# Nanobody recognition of a RelE/ParE family toxin

The target is a type II toxin-antitoxin system RelE/ParE family toxin from Chloroflexota, or possibly one domain of it.

Target sequence: MPTYEVLLRRRAEKQLDRVPYADHLRIVQALLALQDEPRPAGCRKLFDAIYRIRVGAYRIVYKVDDEKKQVVVGKIARRREDTYKGIGGLFQ

Starting nanobody, numbered sequentially along the chain: DVQLQASGGGSVQAGGSLRLSCVASQNIDRFFYMGWYRQVPGSQRERVALIAREVTRYAGSVEGRFTISRDNAKNSIYLQMNNLKPEDSAVYYCRATSRQSYWGQGTQVTVSS

Predicted structure:
Amino acid sequence: MPTYEVLLRRRAEKQLDRVPYADHLRIVQALLALQDEPRPAGCRKLFDAIYRIRVGAYRIVYKVDDEKKQVVVGKIARRREDTYKGIGGLFQ
Amino acid sequence: DVQLQASGGGSVQAGGSLRLSCVASQNIDRFFYMGWYRQVPGSQRERVALIAREVTRYAGSVEGRFTISRDNAKNSIYLQMNNLKPEDSAVYYCRATSRQSYWGQGTQVTVSS
């Protein structure tokens, strides 16, 4: 089966570092699972190749490049009403 | 820059054990995950084991026989390989990933019947 590389942009890297321990473990598990299935059940396509998954109170925004077999995580943040504003810039 | 030095490969009889080590040139806390991959000639590298803090994942073919661990004080990860089989023969590579991936040089593991 094809395996994707999961990379974190600098913002997402810093956001992951700040997540409390219990939530951190769940988020890491979800991120690693994207290696085997970049579009898991319950993911939401936002636009282009950008998707969102939910892990508890957190939302993870990532971009999928099927040609390179890459997932690039742009944001890891708690749920907010305008979480998806400026999404295009997350991957610039 | 990040450098990874893998070691511990060698030749062993089936049923034997080996322990691989990978030392990073930087604090390994900076990486999202580290892990071990292996490759036989003519095939792509395959994932063997990953570690991200306390989260570990294993290929089905090695689960129960291999254990990945890390020692932050030594900037190292390890792969304890028990009950080795001929099909475990491969070049093993250490990997560290966050904003990009870094690979170590391979270390050869050869398991004879």

All structures and binding effects described here were predicted by computation, not measured in a laboratory.

## 1. L50M, R53A and R95S

Introduced into the starting binder, L50M, R53A and R95S produced a predicted gain in binding. In CDR2, M50 only grazed target Q35, much as leucine had, and A53 gave up most of arginine's packing on target H24. In CDR3, S95 lost a salt bridge to target E5. Meanwhile, binder Y33 gained packing on target V6 and a hydrogen bond to its backbone. Removing two long, charged side chains may have let the loops settle differently. This variant became the working design.

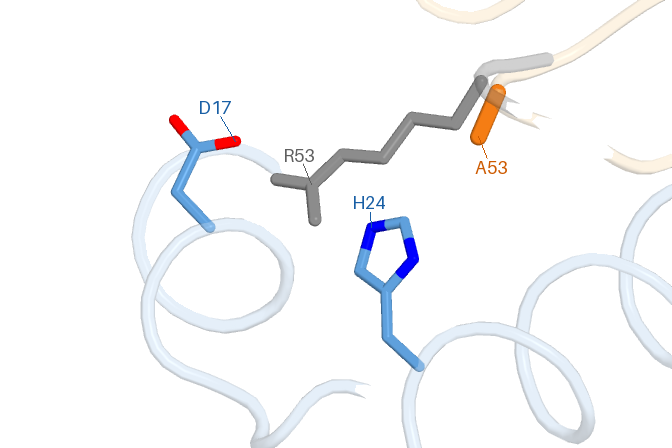
R53A near target D17 and H24, with the old side chain in gray, the new one in orange and target residues in blue. The close-ups each come from a single predicted structure, whose polar contacts are dashed; the text follows the consensus of the predictions, so the two can differ.

## 2. Y33F, M50L and S98R

With Y33F, M50L and S98R, the binder was predicted to hold the target far more loosely than the working design did. In CDR1, F33 still packed on target V6 and L32 but, lacking a hydroxyl, lost the hydrogen bond to the V6 backbone. Binder L50 remained peripheral, and R98 added a salt bridge to target E13. The new ion pair evidently could not rescue this combination.

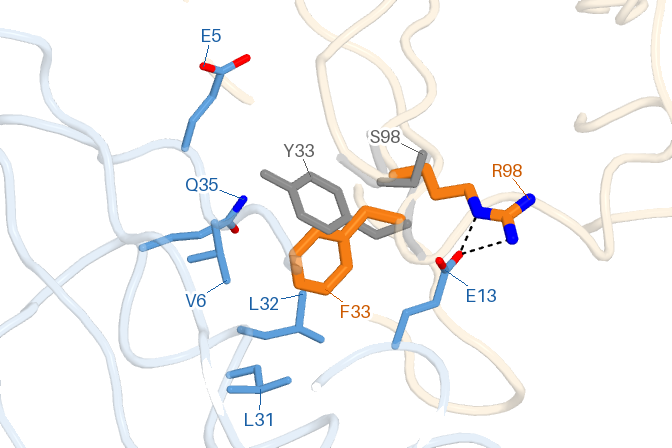
Y33F and S98R with target V6, E13 and L32.

## 3. V55G, S98T and S101D

Introducing V55G, S98T and S101D sharply lowered the predicted affinity, and no reliable binding arrangement emerged. Binder V55 had packed on target V28, Q29 and L32, a helical surface that glycine has no side chain to cover. Binder S101 had hydrogen-bonded to target E5, which aspartate might repel. Threonine added branching where binder S98 paired with the backbone of target L8.

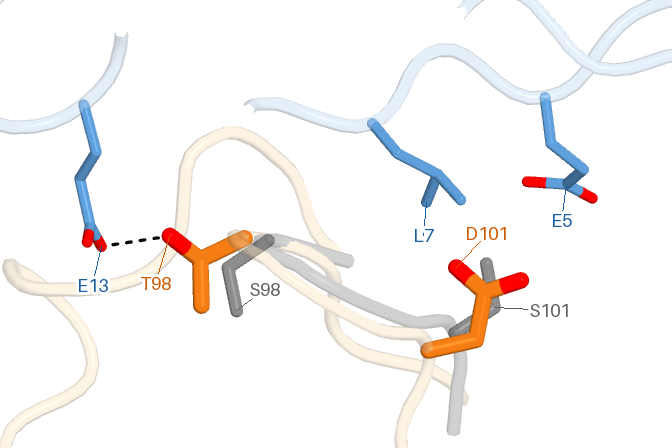
S98T and S101D with target E5, L7 and E13.

## 4. V55P and S98Q

Carrying V55P and S98Q, the binder was predicted to bind far worse than the working design. Binder P55 kept target V28 and Q29 but exchanged L32 for L25. Binder Q98 retained the backbone bond to target L8 and added a hydrogen bond to E13. These contacts do not explain the loss, although proline may have constrained CDR2 unfavorably.

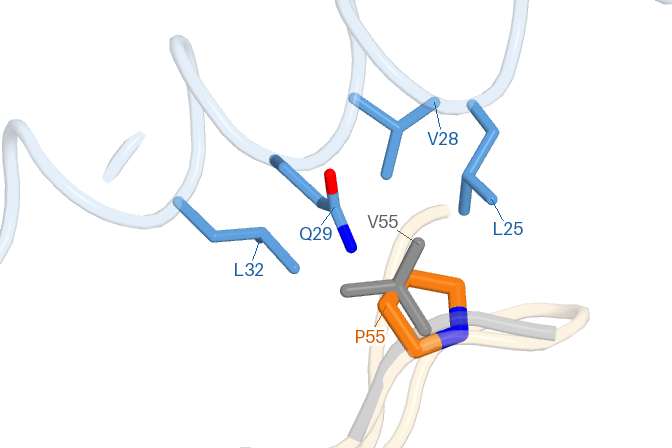
V55P with target L25, V28, Q29 and L32.

## 5. Y33N, V55W and S98W

After Y33N, V55W and S98W, the complex was expected to form much less readily, and the binder could not be placed with confidence. Asparagine removed the ring that had lain on target V6 and L32. The tryptophans replaced small residues against the target's helix and strand, where they may have been too bulky.

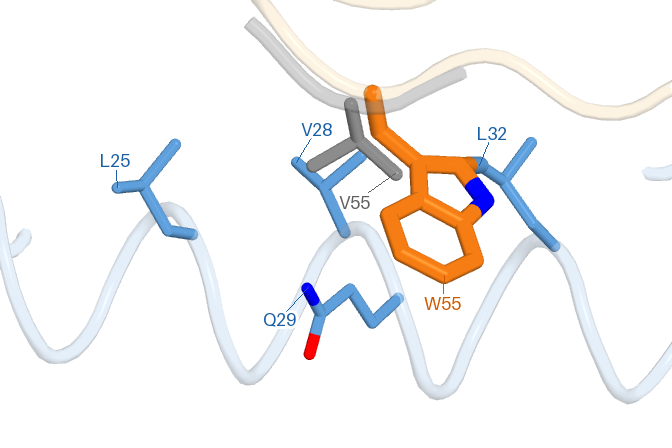
V55W with target L25, V28, Q29 and L32.

## 6. Y33H, E54D and S101T

Y33H, E54D and S101T together produced a large predicted loss in binding. Binder H33 kept the hydrogen bond to the target V6 backbone but no longer packed on that residue. The shorter D54 in CDR2 hydrogen-bonded to target Y21 instead of packing on it, while binder T101 kept the bond to target E5 and added packing. Hydrogen bonds may have been poor compensation for the reduced cover of V6 and Y21.

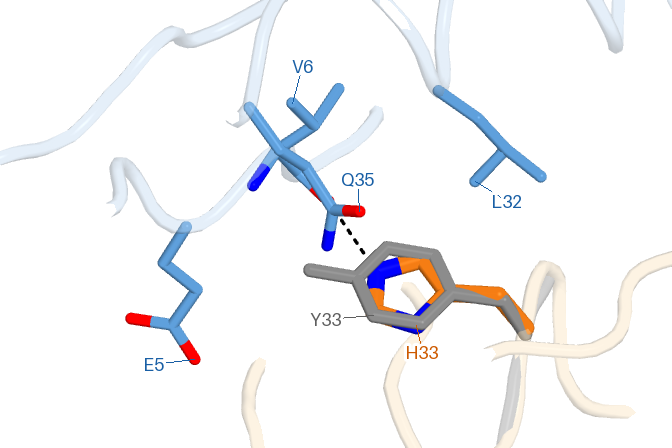
Y33H with target E5, V6, L32 and Q35.

## 7. Y33G and S98R

With Y33G and S98R, the binder was predicted to hold the target about as tightly as the working design, which was retained. Binder G33 made no lasting contact, but neighboring F32 picked up packing on target L32, and binder R98 again formed a salt bridge with target E13. These gains may have offset the missing ring. Tyrosine at 33 was thus dispensable here, and S98R did not invariably bring the loss seen in variant 2.

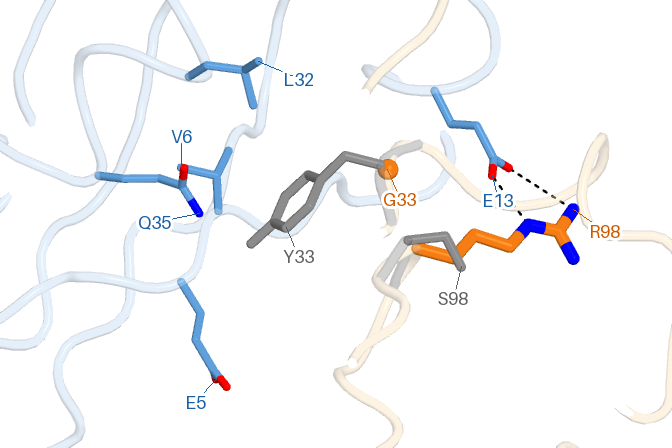
S98R and Y33G with target V6, E13 and L32.

## 8. M50L and T97L

Introducing M50L and T97L greatly lowered the predicted affinity. In CDR3, T97 had only brushed target V6 and L7, whereas L97 packed on E5 and L7. Binder position 50 stayed marginal. The contacts leave the loss unexplained, though M50L had now appeared in two much weaker variants.

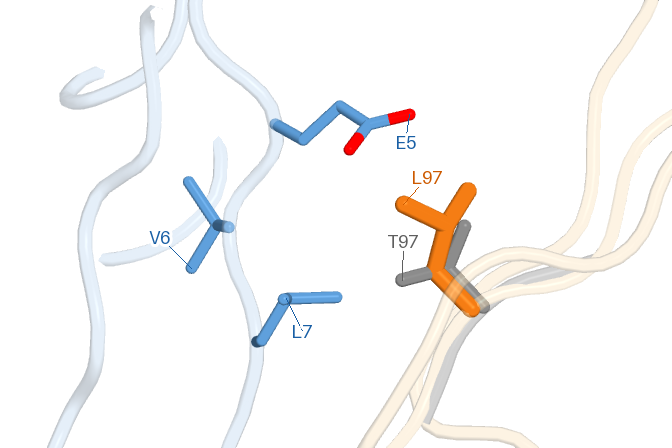
T97L with target E5, V6 and L7.

## 9. F32L, Y33F and S101L

Carrying F32L, Y33F and S101L, the binder was predicted to bind worse than the working design. In CDR1, F32 had spanned target V6, L8, L16, V28 and L31, a hydrophobic patch shared between strand and helix. Leucine reached only L8 and L31. Binder F33 packed more widely but lost its bond to the target V6 backbone, and binder L101 could only pack against target E5. Incomplete filling of the patch was a plausible contributor.

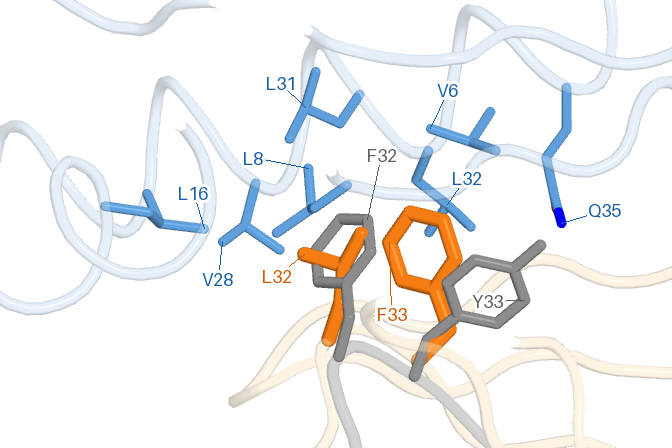
F32L and Y33F with target V6, L8, L16, V28 and L31.

## 10. R99K and S101Y

With R99K and S101Y in CDR3, the complex was expected to form far less readily, and its geometry was uncertain. Binder R99 had packed on target R10, despite their like charges, and formed a salt bridge with E13. Lysine kept the charge but lacked arginine's flat guanidinium group. Tyrosine may have crowded the site where binder S101 met target E5.

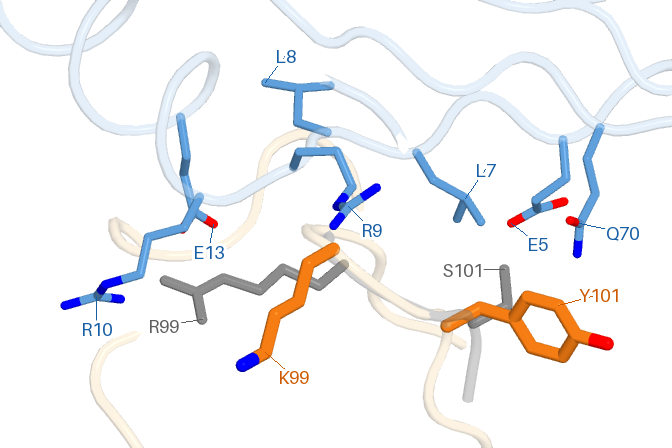
R99K and S101Y with target E5, R9, R10 and E13.

## 11. Y33W, V55L and R99H

Introduced into the working design, Y33W, V55L and R99H produced a large predicted loss in binding. Binder W33 extended its packing to target L31 and Q35 but lost the bond to the V6 backbone. Binder L55 lost target L32, and binder H99 hydrogen-bonded to target R10 while giving up the E13 salt bridge. The larger ring apparently did not make up for these losses.

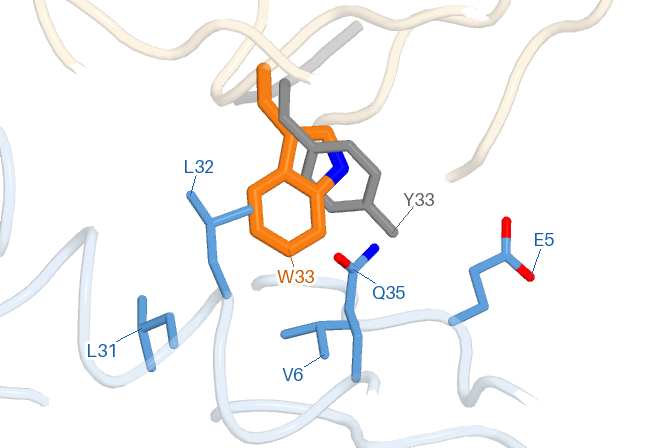
Y33W with target V6, L31, L32 and Q35.

## 12. Y33T and A53F

With Y33T and A53F, the binder was predicted to hold the target more loosely. Binder T33 lost target V6 and scarcely reached L32, while binder F53 gained packing on target Y21, H24, L25 and V28. Since even glycine had been tolerated at 33 alongside S98R, the missing tyrosine need not have been the whole cause.

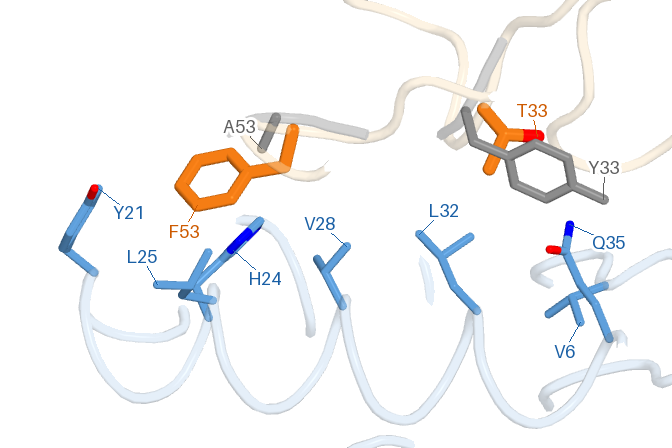
Y33T and A53F with target V6, Y21, H24, L25, V28 and L32.

## 13. F32L and R57H

Introducing F32L and R57H lowered the predicted affinity. Leucine at binder position 32 again reached only target L8 and L31. In CDR2, R57 had packed on target L32 and A33 and formed a salt bridge with D36, whereas the shorter, largely uncharged histidine made no stable contact. Either loss could have mattered.

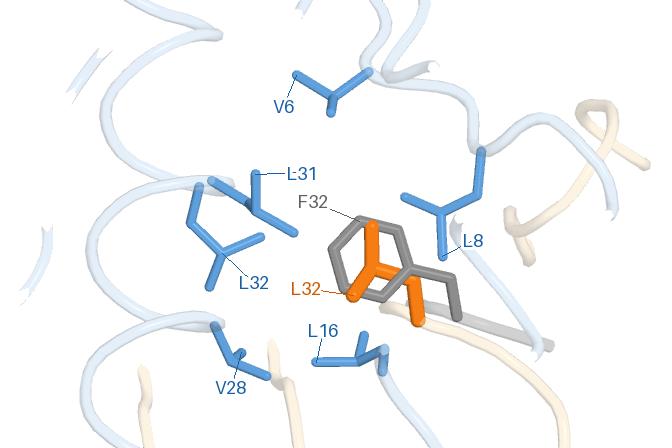
F32L with target V6, L8, L16, V28 and L31.

## 14. F32Y and Y33L

Carrying F32Y and Y33L, the binder was predicted to bind better and became the new working design. Binder Y32 packed on target L8, L16 and L31 and took over the hydrogen bond to the V6 backbone, while binder L33 kept the packing on target L32. Binder A52 now covered target V28, and binder S98 regained a hydrogen bond to target E13. The pair may have succeeded because one residue now both filled the hydrophobic patch and satisfied the strand's backbone.

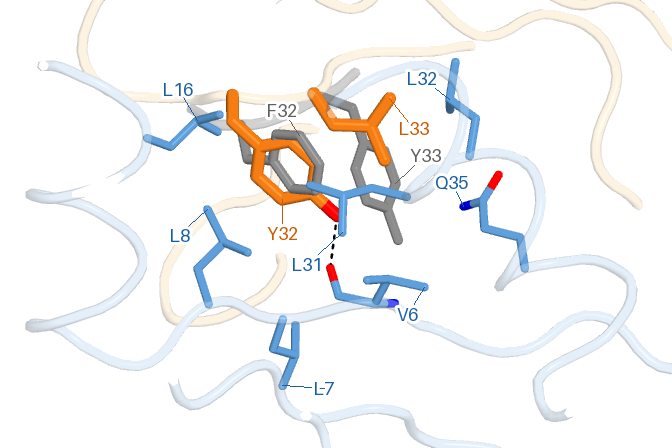
F32Y and Y33L with target V6, L8, L16, L31 and L32.

## 15. L33Y and A52P

After L33Y and A52P, the complex was expected to form much less readily than with the new working design, and no dependable model of it emerged. Tyrosine, replacing the leucine on target L32, may have competed with binder Y32 for space. Proline may have distorted CDR2 where alanine had rested on target V28.

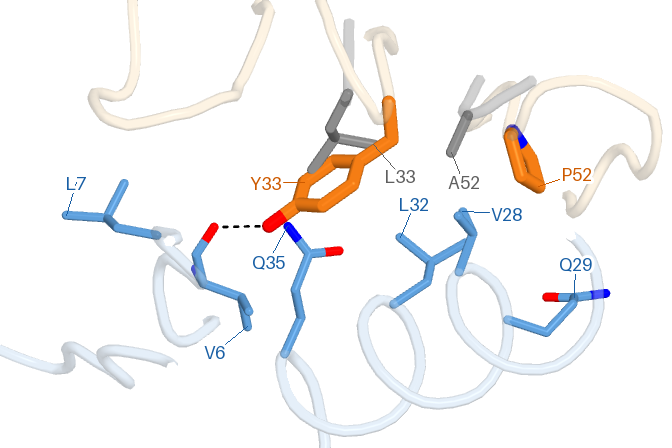
L33Y and A52P with target V6, V28 and L32.

## 16. A53S, E54Y and T97S

A53S, E54Y and T97S produced a large predicted loss in binding. Both new serines stayed peripheral. Binder Y54 packed on target Y21 and L25 and hydrogen-bonded to H24, but lost glutamate's bond to Y21. In CDR3, S98 lost its hydrogen bond to target E13 and R99 its packing there, suggesting a disturbance beyond the substituted residues.

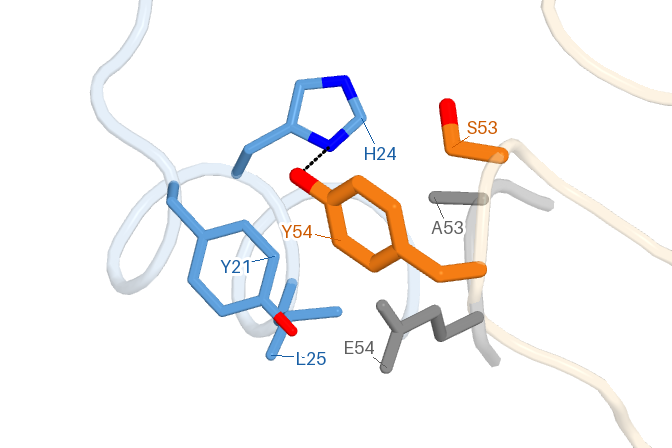
E54Y and A53S with target Y21, H24 and L25.

## 17. A52V, A53V and S98D

With A52V, A53V and S98D, the binder was predicted to hold the target far more loosely, and its placement was unresolved. The branched valines may have crowded the target helix around H24 and V28. Aspartate also put a negative charge where binder S98 had hydrogen-bonded to target E13, making repulsion plausible.

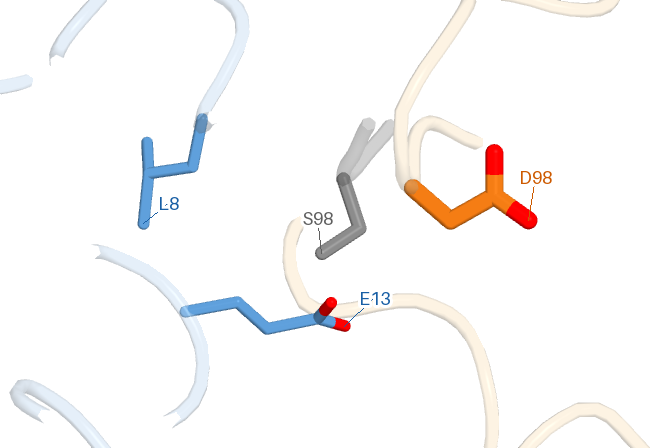
S98D with target L8 and E13.

## What the predictions favor

Variant 14 was the best design overall. It carried F32Y, Y33L, L50M, R53A and R95S, with a confidently modelled interface and better predicted binding than the starting nanobody.

Final sequence: DVQLQASGGGSVQAGGSLRLSCVASQNIDRFYLMGWYRQVPGSQRERVAMIAAEVTRYAGSVEGRFTISRDNAKNSIYLQMNNLKPEDSAVYYCSATSRQSYWGQGTQVTVSS

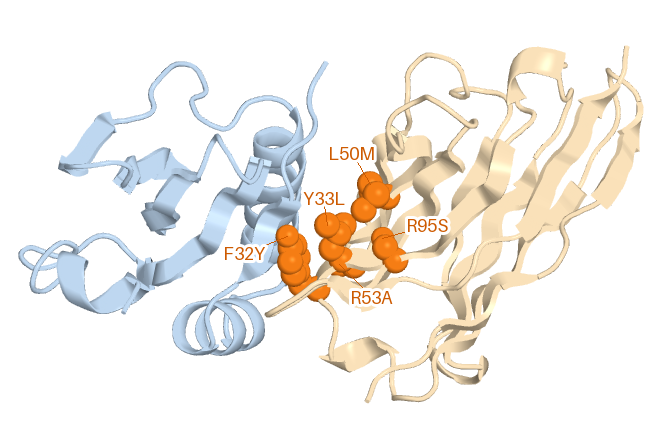
The whole final complex, with the target pale blue, the binder pale orange and side chains that differ from the start as orange spheres.

Every variant combined substitutions, so preferences at single positions remain inferences. The predictions favor an aromatic residue at binder position 32 in the patch formed by target L8, L16 and L31, best a tyrosine that also bonds to the V6 backbone, with leucine beside it at 33. Along the target helix, they favor methionine at binder position 50, alanines at 52 and 53, and valine at 55.

Polar contacts surround this core. Binder E54 meets target Y21, while framework R47 and CDR2 R57 pair with target D36. In CDR3, the predictions favor a backbone bond from position 98 to target L8, arginine at 99 for target E13, and serine at 101 for target E5.

They argue against leucine at binder positions 32 or 50, proline or added bulk in CDR2, and acidic residues facing target E5 or E13. Extra contacts alone were a poor guide, since several variants that added packing were predicted to bind worse.